# Side-chain changes in a minibinder against a Thiocapsa TraR/DksA family regulator

The starting design was a helical minibinder of 72 residues, modelled against a TraR/DksA family transcriptional regulator from Thiocapsa. All structures and binding effects described here were computed and would need experimental confirmation.

Target sequence: MTSDPRTYGERLQSELDALIIDIAESNDAGGTVELDQTRVGRLSRMDAMQQQAMAKNTHERYGIRRRQIEAALARIEAGTFGLCCLCREPLDSERLDSDPAVVFCADCAEAREQERGQR

Starting binder sequence: NIIEEKIKEVEKLLEKNAEASSIFRRLYQIFKKIVKRYRRRKKKGKPTEKLEVEIPAFALIVEIFEAEEDSQ

Modelled complex:
Amino acid sequence: MTSDPRTYGERLQSELDALIIDIAESNDAGGTVELDQTRVGRLSRMDAMQQQAMAKNTHERYGIRRRQIEAALARIEAGTFGLCCLCREPLDSERLDSDPAVVFCADCAEAREQERGQR
Amino acid sequence: NIIEEKIKEVEKLLEKNAEASSIFRRLYQIFKKIVKRYRRRKKKGKPTEKLEVEIPAFALIVEIFEAEEDSQ
């Protein structure tokens, strides 16, 4: 019924391999950008700046995801995979099937979001 | 010792954030137990290979969350 950690490890490694390629390509995209400088003035310049900012954000998200995957693989090796990092309870298989890199159960994840001061 | 250096790095990150964040305080308590287990086994000459993987894995998690606190 529940997938074993080896199956999650194979998924994580496959995602990591693909992500390394995406990271390499995002470095090119962040540098090469885009549609040209238009001569329409400030609005065109704002569009180009927005596109460059979006490419930079994509690159940063790839870096964060890479570290999340690396941490999950390390937890498999350490024997702590599938446990919430805060309460140490087993994570639901539905959460792990959706994203094997999660480290908090739903309750602890909610508590962290509330603490970040966004509410 | 690479592991002891990593322990010092993680303790600094946890101490930096623990006064303002209950999540980091809980992570620090958990990390203290892991480090205590590692040092106790090392002193007794028992195998520490699992803990030498577990400590850097925990460090990665702390670093990820610390970086998220800085990104406002």

The binder met the target mainly through its second and third helices. On the second, Ile23, Arg26, Leu27 and Ile30 gathered around Leu86 in a target loop, while binder Ser21 and Ser22 hydrogen-bonded to target Glu115. Along the third, Val53, Ala57, Leu60, Ile61 and Ile64 followed the target helix running through Arg67 to Ala78. Binder Phe65 rested against target Val103, Phe104 and Arg112, and binder Glu68 and Glu69 formed salt bridges with that same arginine.

## Trial 1: S71N

S71N was predicted to be affinity-neutral. Ser71, at the end of the binder's third helix, had no steady contact with the target, and the asparagine only grazed target Glu60. Exchanging one small polar group for another at the edge of the interface probably mattered little. The starting design was retained.

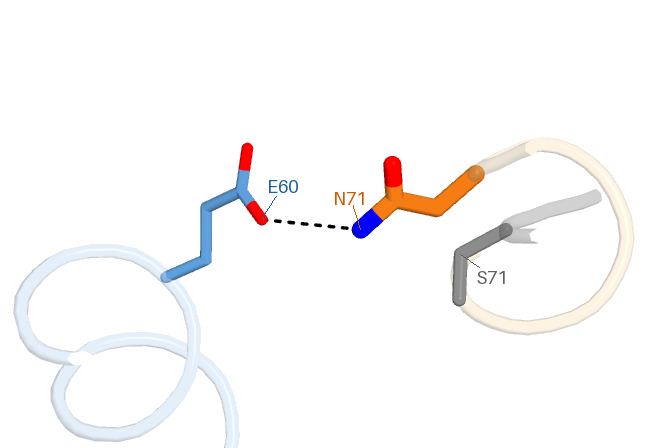
Close-up of S71N near target Glu60, with the old side chain in gray, the new one in orange and target residues in blue, as in all close-ups. Throughout, dashed lines are the polar contacts of just the one model drawn; only those that persist from model to model count as bonds in the text.

## Trial 2: I30H+I64V

Predicted binding strength for the I30H+I64V variant was higher than for the starting design. On the binder's second helix, Ile30 had leaned on target Leu86, whereas histidine hydrogen-bonded to the backbone of target Cys85 and lay against Arg88. On the third helix, Val64 kept the contacts that isoleucine had made with target Arg67 and Gln68, and binder Glu68 gained a hydrogen bond to Gln68.

A polar side chain may have suited the loop's available backbone groups, but the contributions of the two changes could not be separated. Both were carried forward.

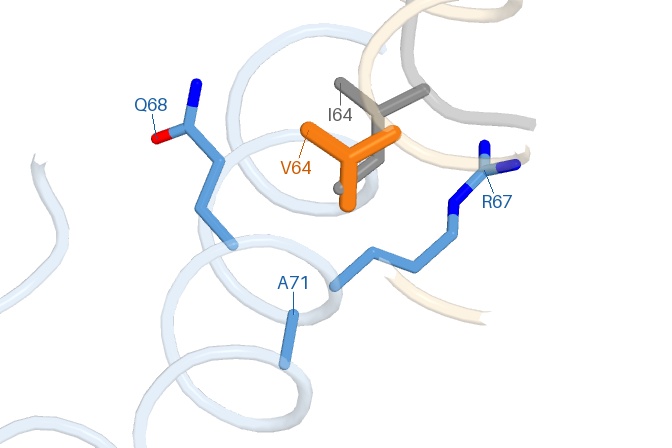
Close-up of I64V with target Arg67, Gln68 and Ala71.

## Trial 3: A20L+E69I

Following A20L+E69I, modelled binding to the target was reduced. Ala20, in the binder's first helix, had brushed target Glu115, and leucine found no lasting contact. Binder Glu69 had formed salt bridges with target Arg112 and Arg116, which the uncharged isoleucine could not replace. The lost charge pairing was the more obvious explanation, although Leu20 may have contributed. Neither change was kept.

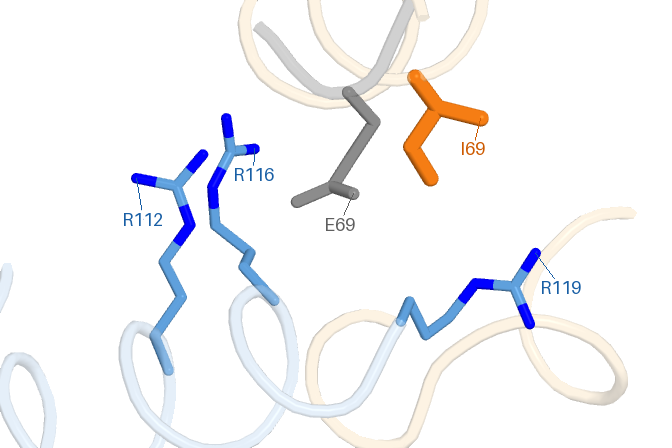
Close-up of E69I with target Arg112, Arg116 and Arg119.

## Trial 4: E68R

Incorporating E68R was expected to reduce affinity. Glu68, on the binder's third helix, had hydrogen-bonded to target Gln68 and paired with target Arg112. Arginine lost both interactions and placed a positive charge beside Arg112, probably turning attraction into repulsion. A new contact between binder Leu60 and target Glu70 evidently did not compensate, and the change was discarded.

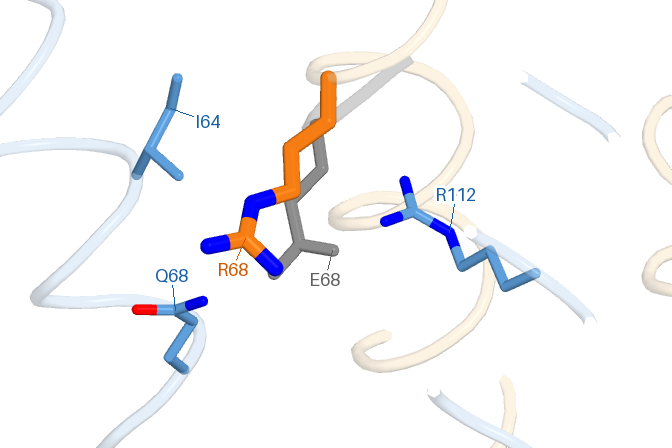
Close-up of E68R with target Ile64, Gln68 and Arg112.

## Trial 5: E68F+E69H

E68F+E69H was computed to be a likely setback. Binder Phe68 settled against target Ile64, giving up the glutamate's bonds to target Gln68 and Arg112. Binder His69 held no steady contact where glutamate had paired with target Arg112 and Arg116. The pair thus removed both negative charges facing these arginines, and the added nonpolar contact appeared a poor substitute. Both glutamates were retained.

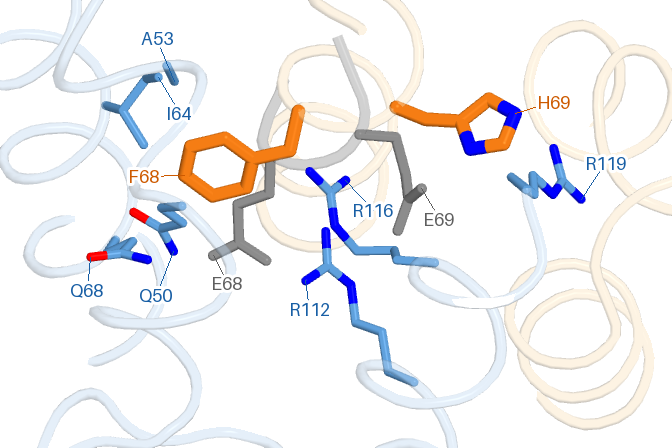
Close-up of E68F+E69H with target residues including Ile64, Gln68, Arg112 and Arg116.

## Trial 6: I23L+A57L

With I23L+A57L, affinity for the target was predicted to stay about the same. Binder Leu23 preserved the packing on target Leu86 and Arg112 and added a backbone hydrogen bond to Glu115. On the binder's third helix, Ala57 had sat against target Ala74, while the larger leucine reached Arg75 and Cys85 instead.

The binder also shifted on the target. Its Lys50 met target Thr80 and its Val53 moved from Glu77 to Ala74, but its Leu60 and Ile61 lost contact with Ala71 and Arg75, respectively. Binder Arg37 also approached the like-charged target Arg88. Gains and losses may have cancelled, and the best design so far was unchanged.

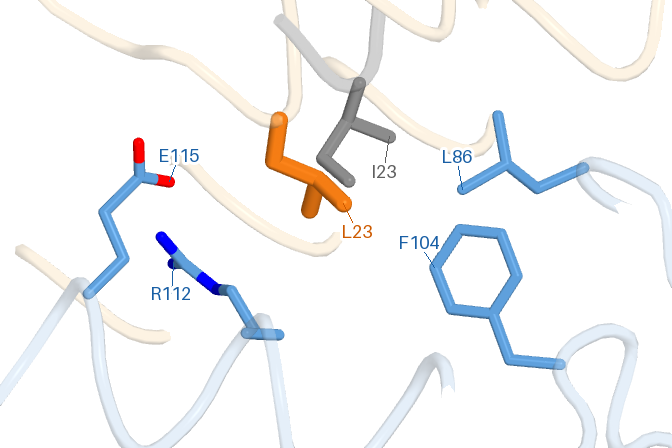
Close-up of I23L with target Leu86, Phe104, Arg112 and Glu115.

## Trial 7: S22P+E68D

S22P+E68D was predicted to be affinity-reducing. Ser22, at the start of the binder's second helix, had hydrogen-bonded to target Glu115 through its backbone and side chain. Proline, which has neither an amide hydrogen nor a hydroxyl, merely rested against that residue.

The shorter binder Asp68 formed salt bridges with target Arg112 and Arg116 but no longer bonded to Gln68. Meanwhile, binder Glu69 lost Arg116 and came near the like-charged target Glu115. Either change could have been responsible, and neither was kept.

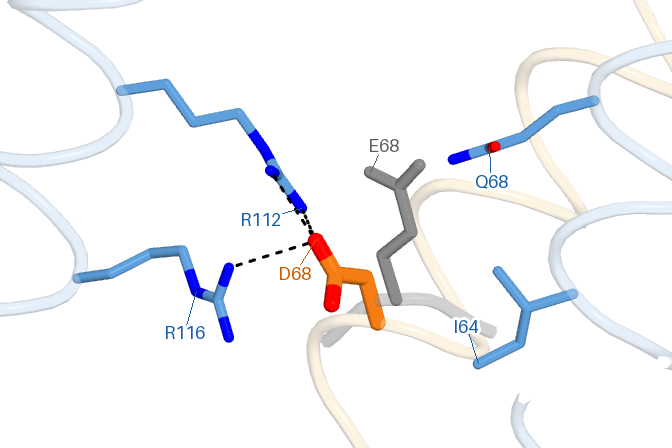
Close-up of E68D with target Ile64, Gln68, Arg112 and Arg116.

## Trial 8: H30N

Computed binding strength for the H30N variant was higher than for the best design so far. Binder His30 had hydrogen-bonded to the backbone of target Cys85 and lain against Arg88. Asparagine gave up the Arg88 contact but bonded to the backbones of both Cys85 and Leu86. Its compact amide seemed to match the polar edge of this loop more closely than the ring had. Asn30 was carried forward.

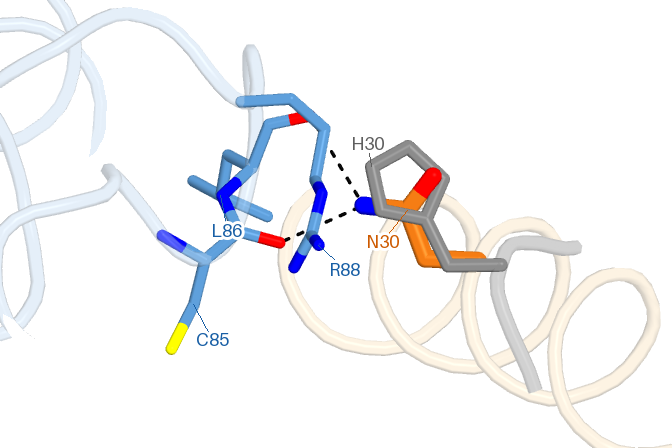
Close-up of H30N with target Cys85, Leu86 and Arg88.

## Trial 9: F65R

Following F65R, predicted binding was greatly reduced. Phe65, on the binder's third helix, had nestled among target Val103, Phe104 and Arg112. Arginine touched only Arg112, abandoning the hydrophobic patch and bringing a positive group into an already basic region.

The neighbouring contacts also rearranged. Binder Ile23 left target Phe104 and Arg112 for Glu115, binder Leu27 picked up Cys85 and Phe104, and binder Val53 lost Glu77. This suggested that the aromatic ring helped to seat both helices. Phe65 was retained.

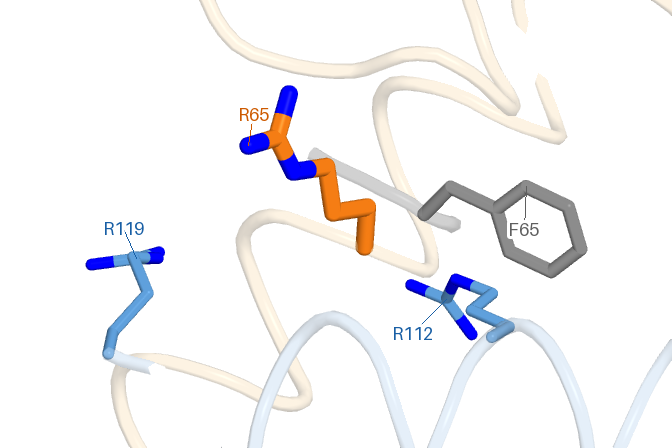
Close-up of F65R with target Arg112 and Arg119, with the old binder laid onto the new pose.

## Trial 10: N30F+K50F

Incorporating N30F+K50F was expected to lower affinity. Binder Phe30 lay against target Arg88, but its ring could not reproduce the asparagine's hydrogen bonds to the backbone of Cys85 and Leu86. On the binder's third helix, Lys50 had touched target Ala78, while phenylalanine made no persistent contact. The result was consistent with a preference for hydrogen bonding at position 30, although the loss at position 50 could also have counted. Both changes were dropped.

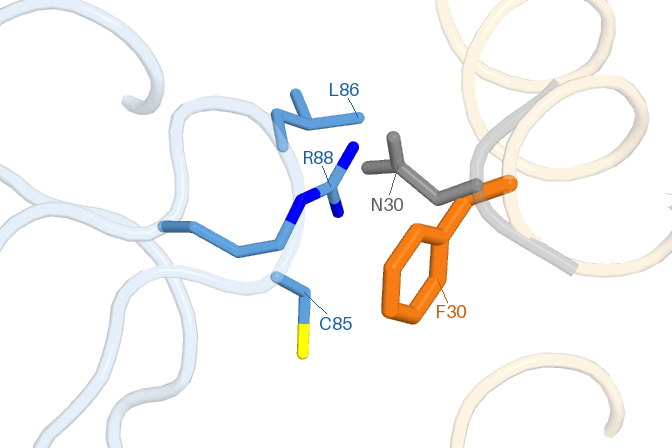
Close-up of N30F with target Cys85, Leu86 and Arg88.

## Trial 11: R26Q

R26Q was likely a wash, according to the prediction. Arginine and glutamine at this position on the binder's second helix both rested on target Leu86. The contact probably relied on the nonpolar stem that they share, with little need for a positive charge. Arg26 stayed in place.

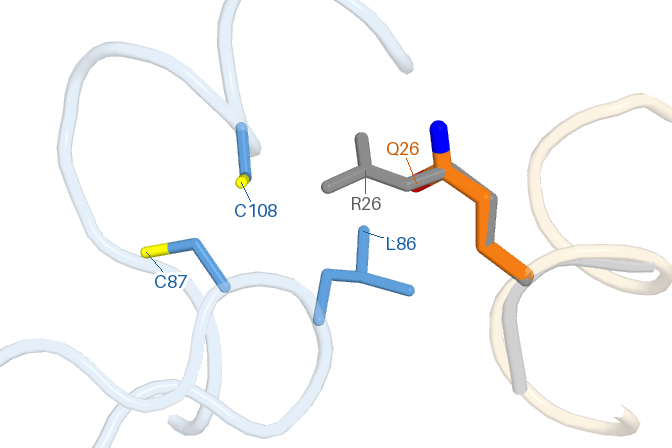
Close-up of R26Q with target Leu86, Cys87 and Cys108.

## Trial 12: V53A

With V53A, affinity for the target was predicted to increase. Val53, on the binder's third helix, had touched target Glu77 and Ala78, whereas alanine touched only Ala78. The contacts alone did not explain the gain. Alanine favors helices more than the branched valine does, and it may also have fitted more easily against the target helix. Ala53 was carried forward.

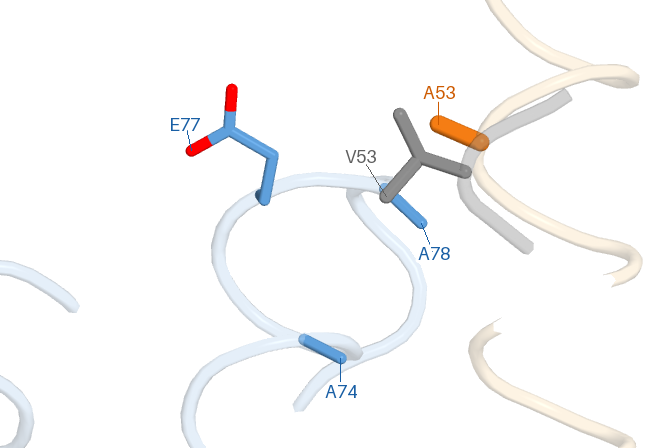
Close-up of V53A with target Ala74, Glu77 and Ala78.

## Trial 13: E69M

E69M was computed to be affinity-reducing. In the best design so far, binder Glu69 formed salt bridges with target Arg112, Arg116 and Arg119 and also packed against Arg116. Methionine made no stable contact, and the backbone hydrogen bond from binder Glu68 to target Arg116 disappeared as well.

This single change supported the reading of trials 3 and 5, that the arginine cluster favored a negative charge at position 69. Glu69 was retained.

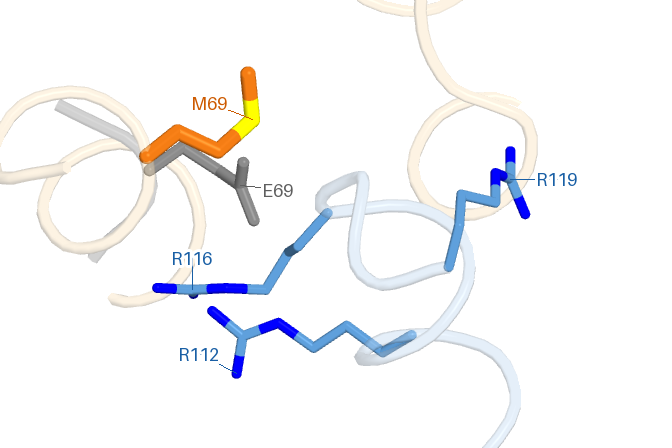
Close-up of E69M with target Arg112, Arg116 and Arg119.

## Trial 14: A67I

Predicted binding strength for the A67I variant was about level with the best design so far. Ala67, on the binder's third helix, had only skimmed target Ile64 and Arg67, and isoleucine packed against both. However, binder Glu68 lost its backbone hydrogen bond to target Arg116, which may have offset the added packing. The change was not adopted.

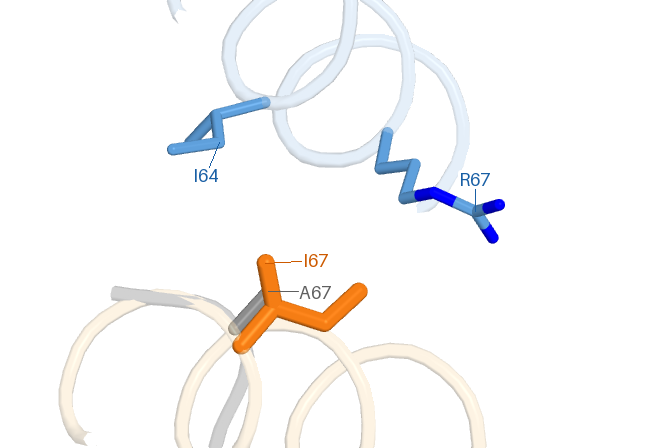
Close-up of A67I with target Ile64 and Arg67.

## Trial 15: I61V

Following I61V, modelled binding was enhanced. Valine, in the middle of the binder's third helix, touched the same target residues as isoleucine had: Arg75, Cys85 and Val103. The contacts therefore gave no clear reason for the improvement. Removing a methylene group may have eased a tight fit while preserving the hydrophobic surface. Val61 was carried forward.

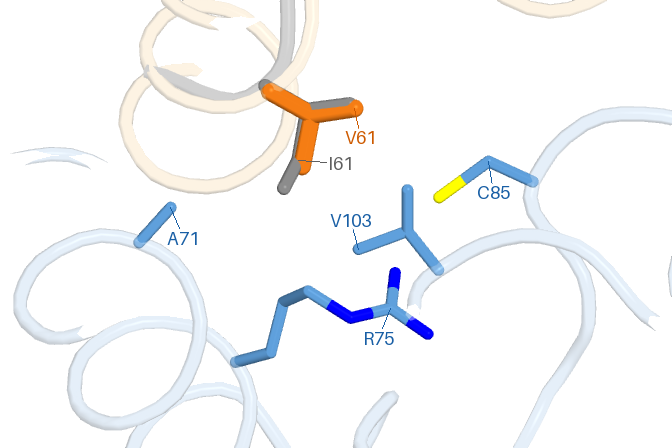
Close-up of I61V with target Ala71, Arg75, Cys85 and Val103.

## Trial 16: E68F+S71N

Incorporating E68F+S71N was expected to reduce affinity sharply. As in trial 5, binder Phe68 lay against target Ile64 and forfeited the glutamate's hydrogen bond to Gln68 and salt bridge with Arg112. Binder Asn71, like the serine before it, only grazed target Ile64. Because S71N alone had been roughly neutral in the starting design, the loss of Glu68 was the likelier cause. Neither change was kept.

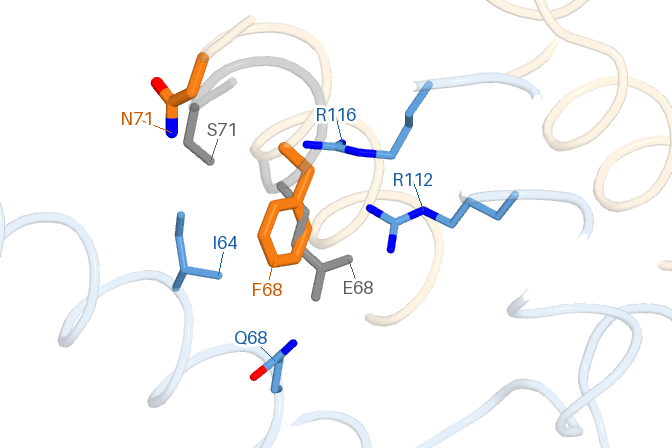
Close-up of E68F+S71N with target Ile64, Gln68, Arg112 and Arg116.

## Final design

The best design overall came from trial 15 and carried I30N+V53A+I61V+I64V relative to the start. It was predicted to bind far better than the starting design, and its interface was modelled with confidence.

Final binder sequence: NIIEEKIKEVEKLLEKNAEASSIFRRLYQNFKKIVKRYRRRKKKGKPTEKLEAEIPAFALVVEVFEAEEDSQ

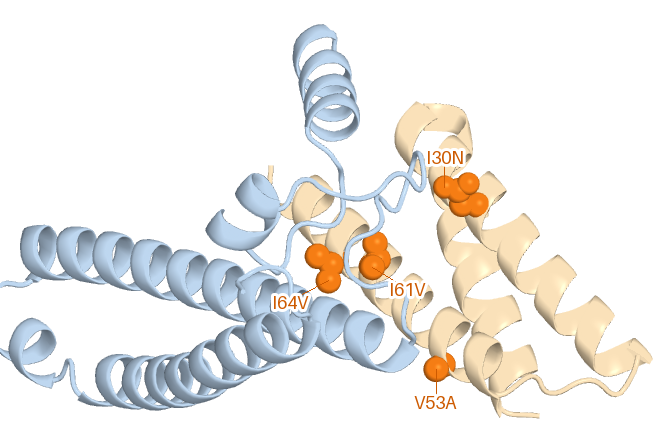
The whole final complex, with the target in pale blue, the binder in pale orange and the side chains that differ from the start as orange spheres.

## What the predictions favored against this target

The predictions favored a hydrophobic centre flanked by well-matched polar groups. Binder Phe65 covered target Phe104 and Arg112, and binder Ile23 and Leu27 lay against target Leu86. Beside this centre, the target's arginine cluster favored glutamates at binder positions 68 and 69. At the target's Cys85–Leu86 backbone, the small amide of binder Asn30 did best among the residues tried. Binder Ser21 and Ser22 supplied hydrogen bonds to target Glu115, although neither was tested alone.

Along the target helix, compact nonpolar side chains were preferred, namely alanine at binder position 53 and valine at 61. Valine at 64 fitted this pattern but was never isolated. Positions 26, 67 and 71 tolerated the changes tried, without predicted benefit.

The predictions argued against replacing Phe65 with a positive residue, and against reversing or removing the negative charges at 68 and 69. Proline at 22 and phenylalanine at 30 were also suspect, though each was tried only in a pair. No trial that added hydrophobic bulk improved predicted binding.